Mutating a minibinder against an Actinomycetes PH domain-containing protein

Target sequence: MADIPEEAIDNWISAVANLHDYATRDPADARAADEAVAMLWSGYGYQDAPMQVLRMFCQAIEAGYATALRDVREGRYDAEIQTWRPDLGTF

Starting binder, an 81-residue minibinder: ELDELYNELVELLKNDDDDDDEDEEFERLFRAAFENFFEVFIKILDDDDDDDEAFAEFFRFLKRIFVIPIIIRIKRERRRR

Backbone model:
Amino acid sequence: MADIPEEAIDNWISAVANLHDYATRDPADARAADEAVAMLWSGYGYQDAPMQVLRMFCQAIEAGYATALRDVREGRYDAEIQTWRPDLGTF
Amino acid sequence: ELDELYNELVELLKNDDDDDDEDEEFERLFRAAFENFFEVFIKILDDDDDDDEAFAEFFRFLKRIFVIPIIIRIKRERRRR
Repeated sequence: MADIPEEAIDNWISAVANLHDYATRDPADARAADEAVAMLWSGYGYQDAPMQVLRMFCQAIEAGYATALRDVREGRYDAEIQTWRPDLGTF
Repeated sequence: ELDELYNELVELLKNDDDDDDEDEEFERLFRAAFENFFEVFIKILDDDDDDDEAFAEFFRFLKRIFVIPIIIRIKRERRRR
């Protein structure tokens, strides 16, 4: 793994942490995000990377899942859903 | 590369027929996508280019990938009724 500049890592850690805090404010969304991380991490593991990077990646996964769930519930992907699976309709 | 995996996930979603075997296939493709995400994530962190734009693109794509398993979960909830 290449050396990662310390300043770039700090900027990313802050950005991911802020997004994660916002995305997981709802306890149900936080639980769903935890399940997504557990599913992906259970058979994998990036033990050759710095712990900061691994933690940040896990937070990114959780934030992404929680945000996607909210976006789907808010109708933001209705056009895509209609194209992909018109039989599902809107939510 | 990530675009290709995204397209494979979309195609699997379009052809999903509520079979339990498809859960294992979705998990496999999703895991492959996240292995590629990690490689892209490290590359972006190592790159000196505009970090704000790179970060925004990364998270937009991350969200798009997660929409697919969410749709499958909702479909199964509706079928269970």

All structures and binding outcomes here come from computation, not from measurement.

1. Binder Arg31, in helix 2, hydrogen-bonds to the backbone of target Met39. Does Arg31Tyr affect predicted binding relative to the baseline, the best design so far?

Prediction: It doesn't appear to, and the starting design remains the baseline. Tyr31 keeps the hydrogen bond and adds contact with target Leu40 and Gly43. Losses elsewhere, including binder Asp16's salt bridge to target Arg85, may offset this.

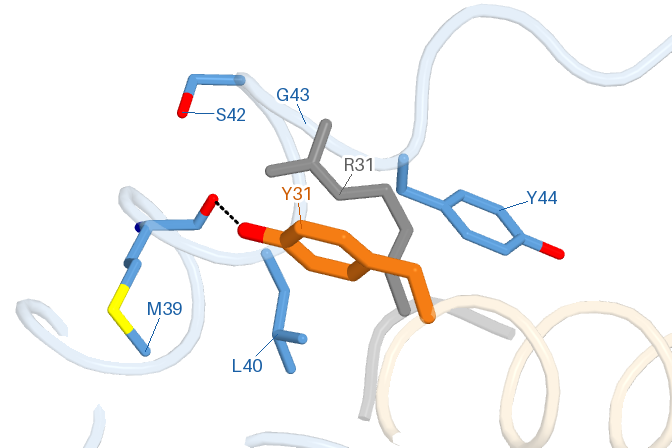
Arg31Tyr near target Met39, Leu40 and Gly43, with the old side chain gray, the new one orange and target residues blue. The close-ups each come from a single predicted structure, whose polar contacts are dashed; a bond that most other predictions lack is treated as absent in the text.

2. Binder Ile70, in helix 3, nestles against target Tyr65, Ala68, Leu69 and Val72. What does Ile70Trp, combined with Arg31Tyr, do to predicted affinity?

Prediction: It lowers it, and no reliable bound structure emerges. Since Arg31Tyr alone is neutral, suspicion falls on tryptophan, which may fit this hydrophobic patch poorly.

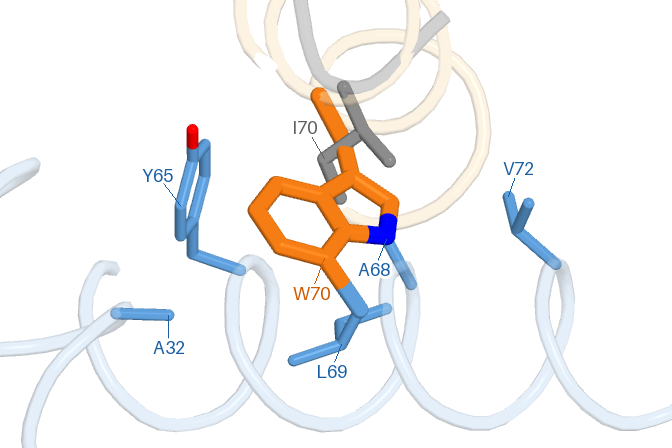
Ile70Trp near target Tyr65, Ala68, Leu69 and Val72.

3. Binder Phe59, in helix 3, rests on target Leu19. Is modelled binding worse or better with Phe59Val?

Prediction: Worse, with the binder's placement uncertain. Valine is hydrophobic too, but probably too short to replace the ring's contact.

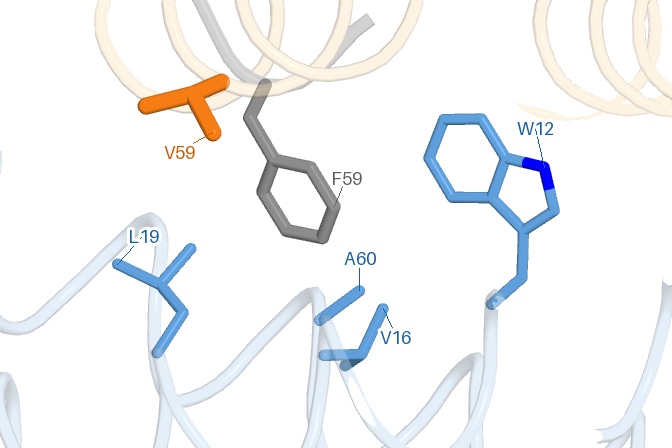
Phe59Val near target Val16, Leu19 and Ala60.

4. Should Phe59Pro, at that same contact with target Leu19, be avoided?

Prediction: Yes, binding drops, and the complex cannot be modelled with confidence. Like valine, proline probably lacks the reach, and it may also distort the helix.

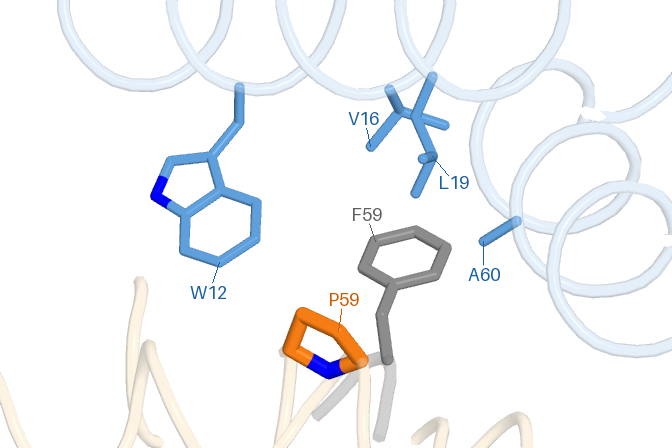
Phe59Pro near target Val16, Leu19 and Ala60.

5. Binder Ile44, in helix 2, touches target Trp12, while Ile70 occupies the patch around target Tyr65. Do Ile44Thr and Ile70Leu together damage the modelled interface?

Prediction: Yes, binding likely suffers, and no dependable arrangement is found. Threonine brings polarity to an aromatic contact and leucine branches differently from isoleucine, so either could be responsible.

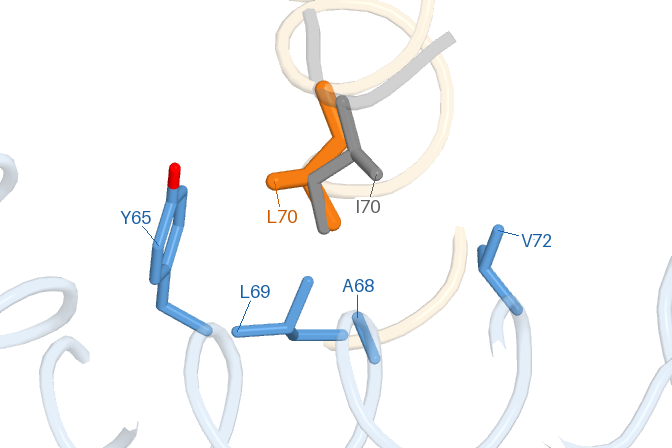
Ile70Leu near target Tyr65, Ala68, Leu69 and Val72.

6. Binder Lys63, in helix 3, touches target Thr67 and forms a salt bridge with target Asp71. What consequence does Lys63Arg have when paired with Ile70Tyr at the Tyr65 patch?

Prediction: Binding becomes weaker, and the new contacts are unresolved. Arginine preserves the charge, and every variant replacing Ile70 fares worse, hinting at a shape requirement there. Neither mutation is tested alone, however.

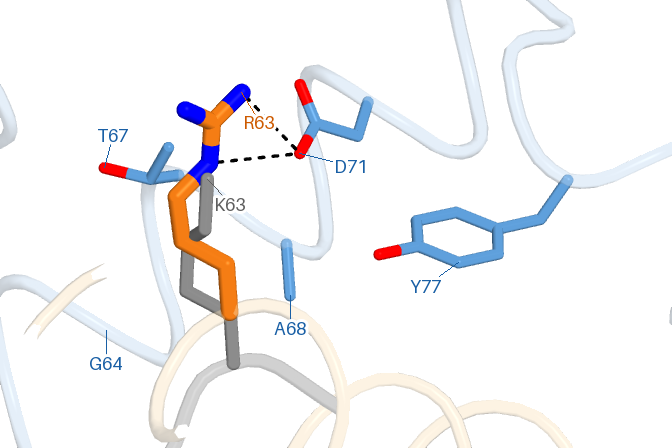
Lys63Arg near target Thr67, Asp71 and Tyr77.

7. Binder Asn15, in helix 1, has no consistent contact with the target. Does Asn15Ser affect predicted binding?

Prediction: Apparently not, so the baseline stands. Ser15 only grazes target Arg85, and binder Arg73 loses its hydrogen bond to target Tyr65. This peripheral position probably contributes little.

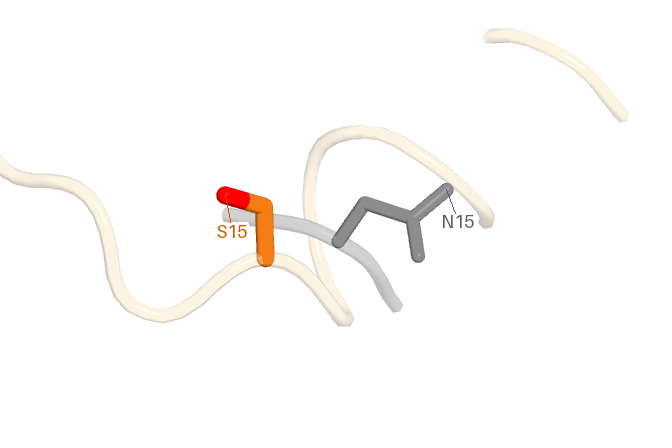
Asn15Ser, with no target residue near enough to draw.

8. Binder Asp51, in a loop, brushes target Ala8 and Trp12. Binder Phe66, in helix 3, lies against target Ile61, Gly64 and Tyr65. What do Asp51Gly and Phe66Tyr do to predicted affinity?

Prediction: They lower it, leaving no trustworthy model of the complex. Glycine may loosen the loop, or the added hydroxyl may suit the largely nonpolar site poorly.

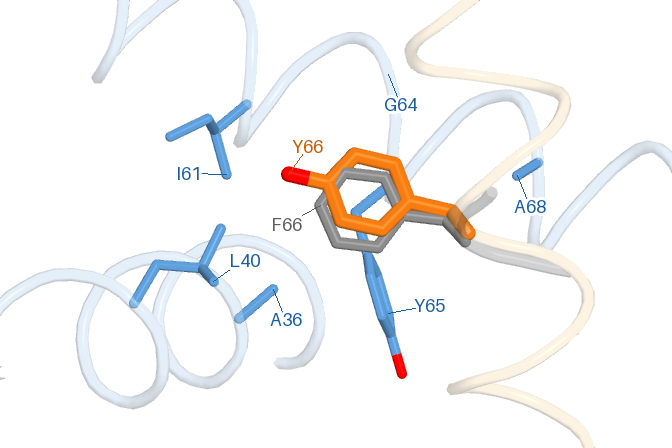
Phe66Tyr near target Ile61, Gly64 and Tyr65.

9. Binder Ile74, in helix 3, contacts target Phe91. Is modelled binding worse or better with Ile74Lys?

Prediction: Neither, and the mutation is not kept. Lys74 still touches Phe91, plausibly through its hydrocarbon stem. Binder Ile71 also reaches that ring, while contacts with target Met56 and Tyr65 are lost elsewhere.

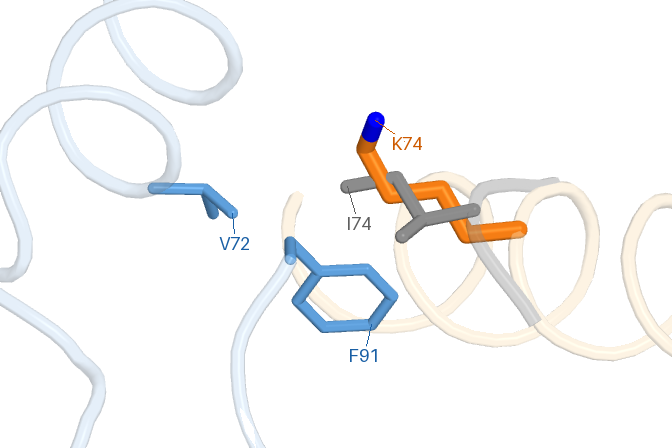
Ile74Lys near target Val72 and Phe91.

10. Should Lys63Tyr, replacing the binder lysine that meets target Thr67 and Asp71, be avoided?

Prediction: Yes, binding drops, and the binder has no clear placement. Tyrosine cannot form the salt bridge, and its ring may crowd the target helix. The earlier arginine variant keeps the charge but also alters Ile70, so it cannot separate these explanations.

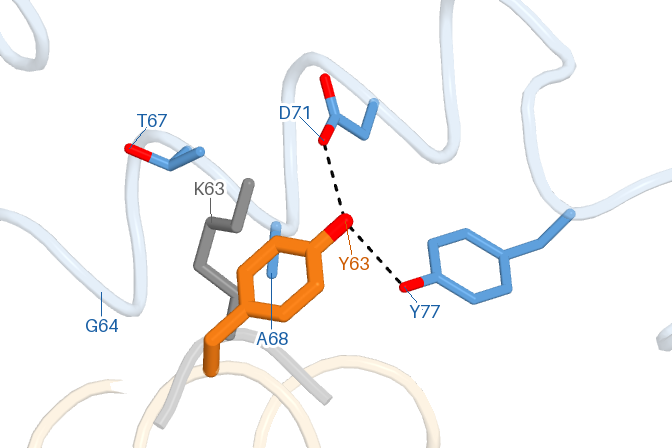
Lys63Tyr near target Thr67, Asp71 and Tyr77.

11. Binder Phe34, in helix 2, sits against target Leu40 and Ile61. Does Phe34Met damage the modelled interface?

Prediction: No, binding likely holds, and the baseline stays. Met34 shifts to target Tyr44, while binder Phe66 picks up Leu40, perhaps compensating for the missing ring.

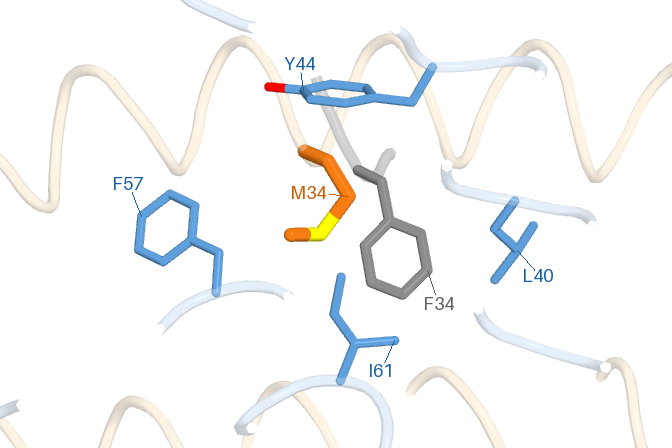
Phe34Met near target Leu40, Tyr44 and Ile61.

12. Binder Phe41, in helix 2, is surrounded by target Trp12, Val53, Met56 and Phe57, and Phe66 meets target Ile61, Gly64 and Tyr65. What consequence do Phe41Trp and Phe66Arg have?

Prediction: Binding becomes much weaker, with no credible bound structure. Tryptophan may overfill its pocket, and arginine may bury an unpaired charge. Their shares of the loss are unknown.

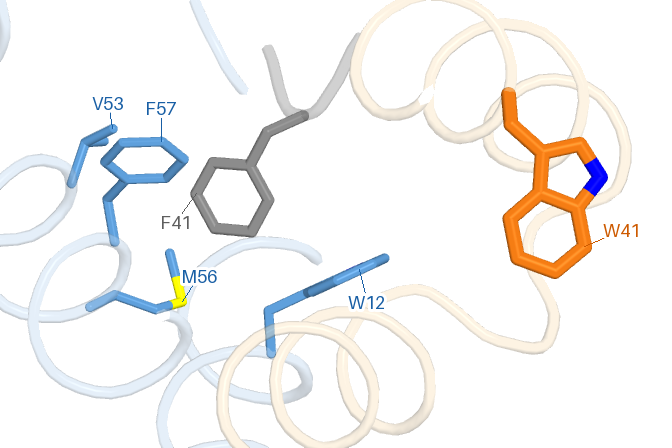
Phe41Trp, overlaid on the baseline's pose, near target Trp12, Val53, Met56 and Phe57.

13. Binder Pro69, in helix 3, makes no lasting target contact. Does Pro69Tyr affect predicted binding?

Prediction: It seems to: binding improves, and this variant becomes the baseline. Tyr69 reaches target Met39 and Tyr65, and binder Phe66 gains target Leu40 as binder Phe30 loses it. The ring probably covers unused hydrophobic surface, and removing proline may steady the helix.

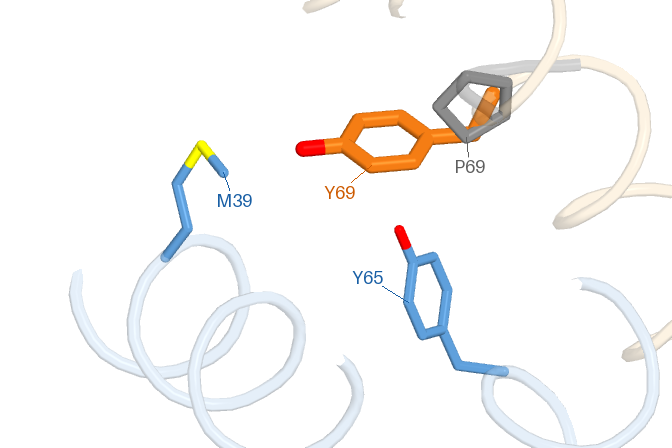
Pro69Tyr near target Met39 and Tyr65.

14. In this baseline, binder Leu45 (helix 2) contacts target Ile4, Trp12, Val53 and Met56, and binder Ile68 (helix 3) contacts target Trp84. What do Leu45Ile and Ile68Met do to predicted affinity?

Prediction: They lower it, so neither is kept. Met68 retains Trp84, though binder Val10 loses it. Ile45 keeps Trp12 but trades its other partners for target Ala8 and Ile9. Either rearrangement could explain the decline.

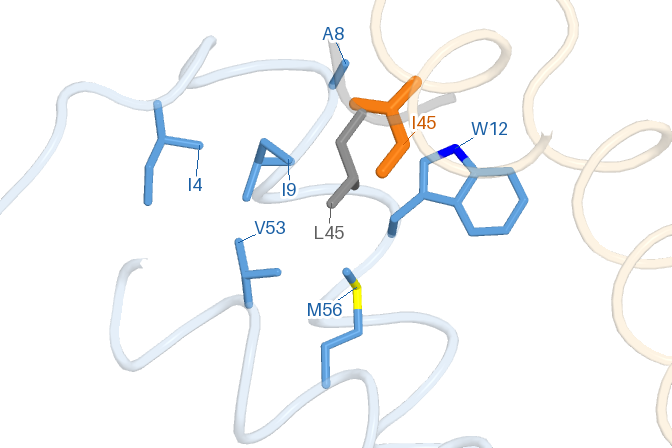
Leu45Ile near target Ile4, Ala8, Ile9, Trp12, Val53 and Met56.

15. Binder Leu13, in helix 1, leans on target Trp84 and Arg85, and forms a backbone hydrogen bond with the latter. Is modelled binding worse or better with Leu13Glu?

Prediction: Far worse, and the complex is no longer reliably modelled. Although glutamate might pair with Arg85, hydrophobic cover for Trp84 probably matters more.

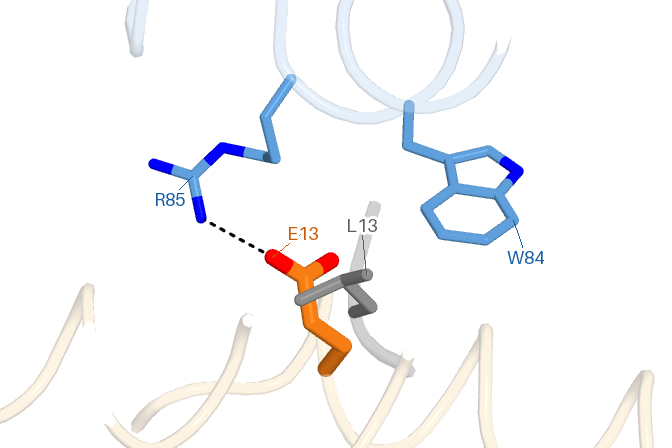
Leu13Glu near target Trp84 and Arg85.

16. Binder Arg60, in helix 3, has no stable contact with the target. Should Arg60Glu be avoided?

Prediction: No, it boosts binding and joins Pro69Tyr in the baseline. Glu60 only skims target Tyr77, and binder Lys14 gains a backbone hydrogen bond to target Arg85. These small changes do not clearly explain the gain.

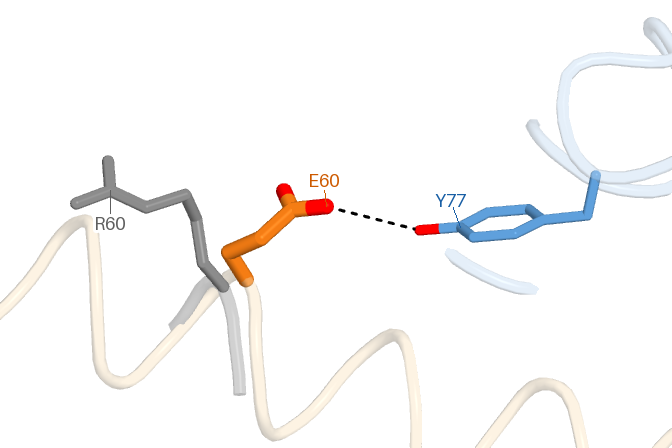
Arg60Glu near target Tyr77.

17. Binder Asp48, in a loop, has no regular target partner, while Phe66 now touches target Leu40, Ile61, Gly64 and Tyr65. Do Asp48Pro and Phe66Leu damage the modelled interface?

Prediction: No, they likely benefit binding, and both are carried forward. Pro48 still lacks a partner, and Leu66 keeps only Gly64 and Tyr65. Binder Phe30, Phe38 and Phe58 gain target Leu40, Val53 and Phe57, respectively, while Phe59 and Leu62 give up contacts. Leucine may let the helices settle, or proline may stiffen the loop; neither can be credited alone.

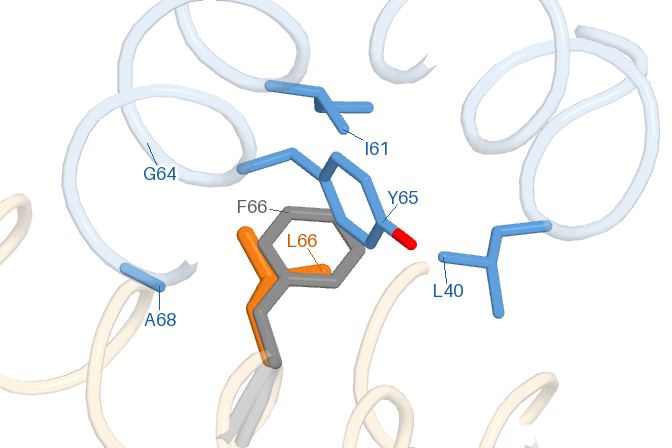
Phe66Leu near target Leu40, Ile61, Gly64 and Tyr65.

The best design combines Asp48Pro, Arg60Glu, Phe66Leu and Pro69Tyr. It is predicted to bind far better than the start, with a confidently modelled interface.

Final sequence: ELDELYNELVELLKNDDDDDDEDEEFERLFRAAFENFFEVFIKILDDPDDDDEAFAEFFEFLKRILVIYIIIRIKRERRRR

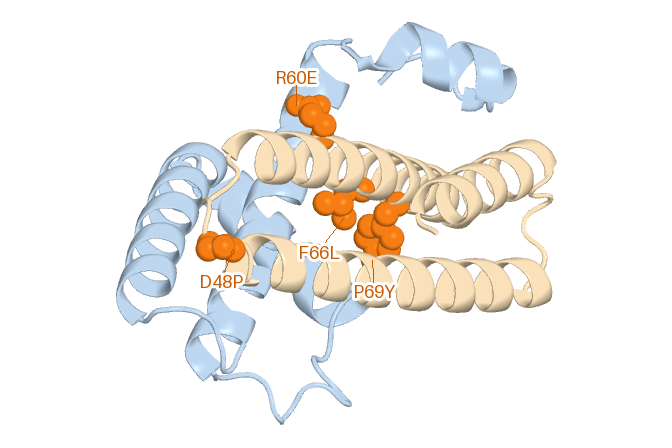
The final complex, with the target pale blue, the binder pale orange and mutated side chains as orange spheres.

The predictions favor a broad hydrophobic face on this target's helices. Single mutations support keeping binder Leu13 against target Trp84, a large ring at binder position 59 against target Leu19, and binder Lys63 opposite target Asp71. They also favor tyrosine at binder position 69, beside target Tyr65, and, for unclear reasons, glutamate at 60.

Paired mutations suggest, less firmly, keeping binder Phe41, Ile44 and Leu45 around target Trp12, Met56 and Phe57, and binder Ile70 against target Tyr65, Ala68 and Leu69. They also favor leucine at binder position 66 together with proline at 48. Binder positions 15, 31, 34 and 74 tolerate the substitutions tried.

The modelled results argue against shrinking Phe59, replacing Lys63 with a ring or putting charge at position 13, and more tentatively against larger or more polar side chains at positions 41, 66 and 70.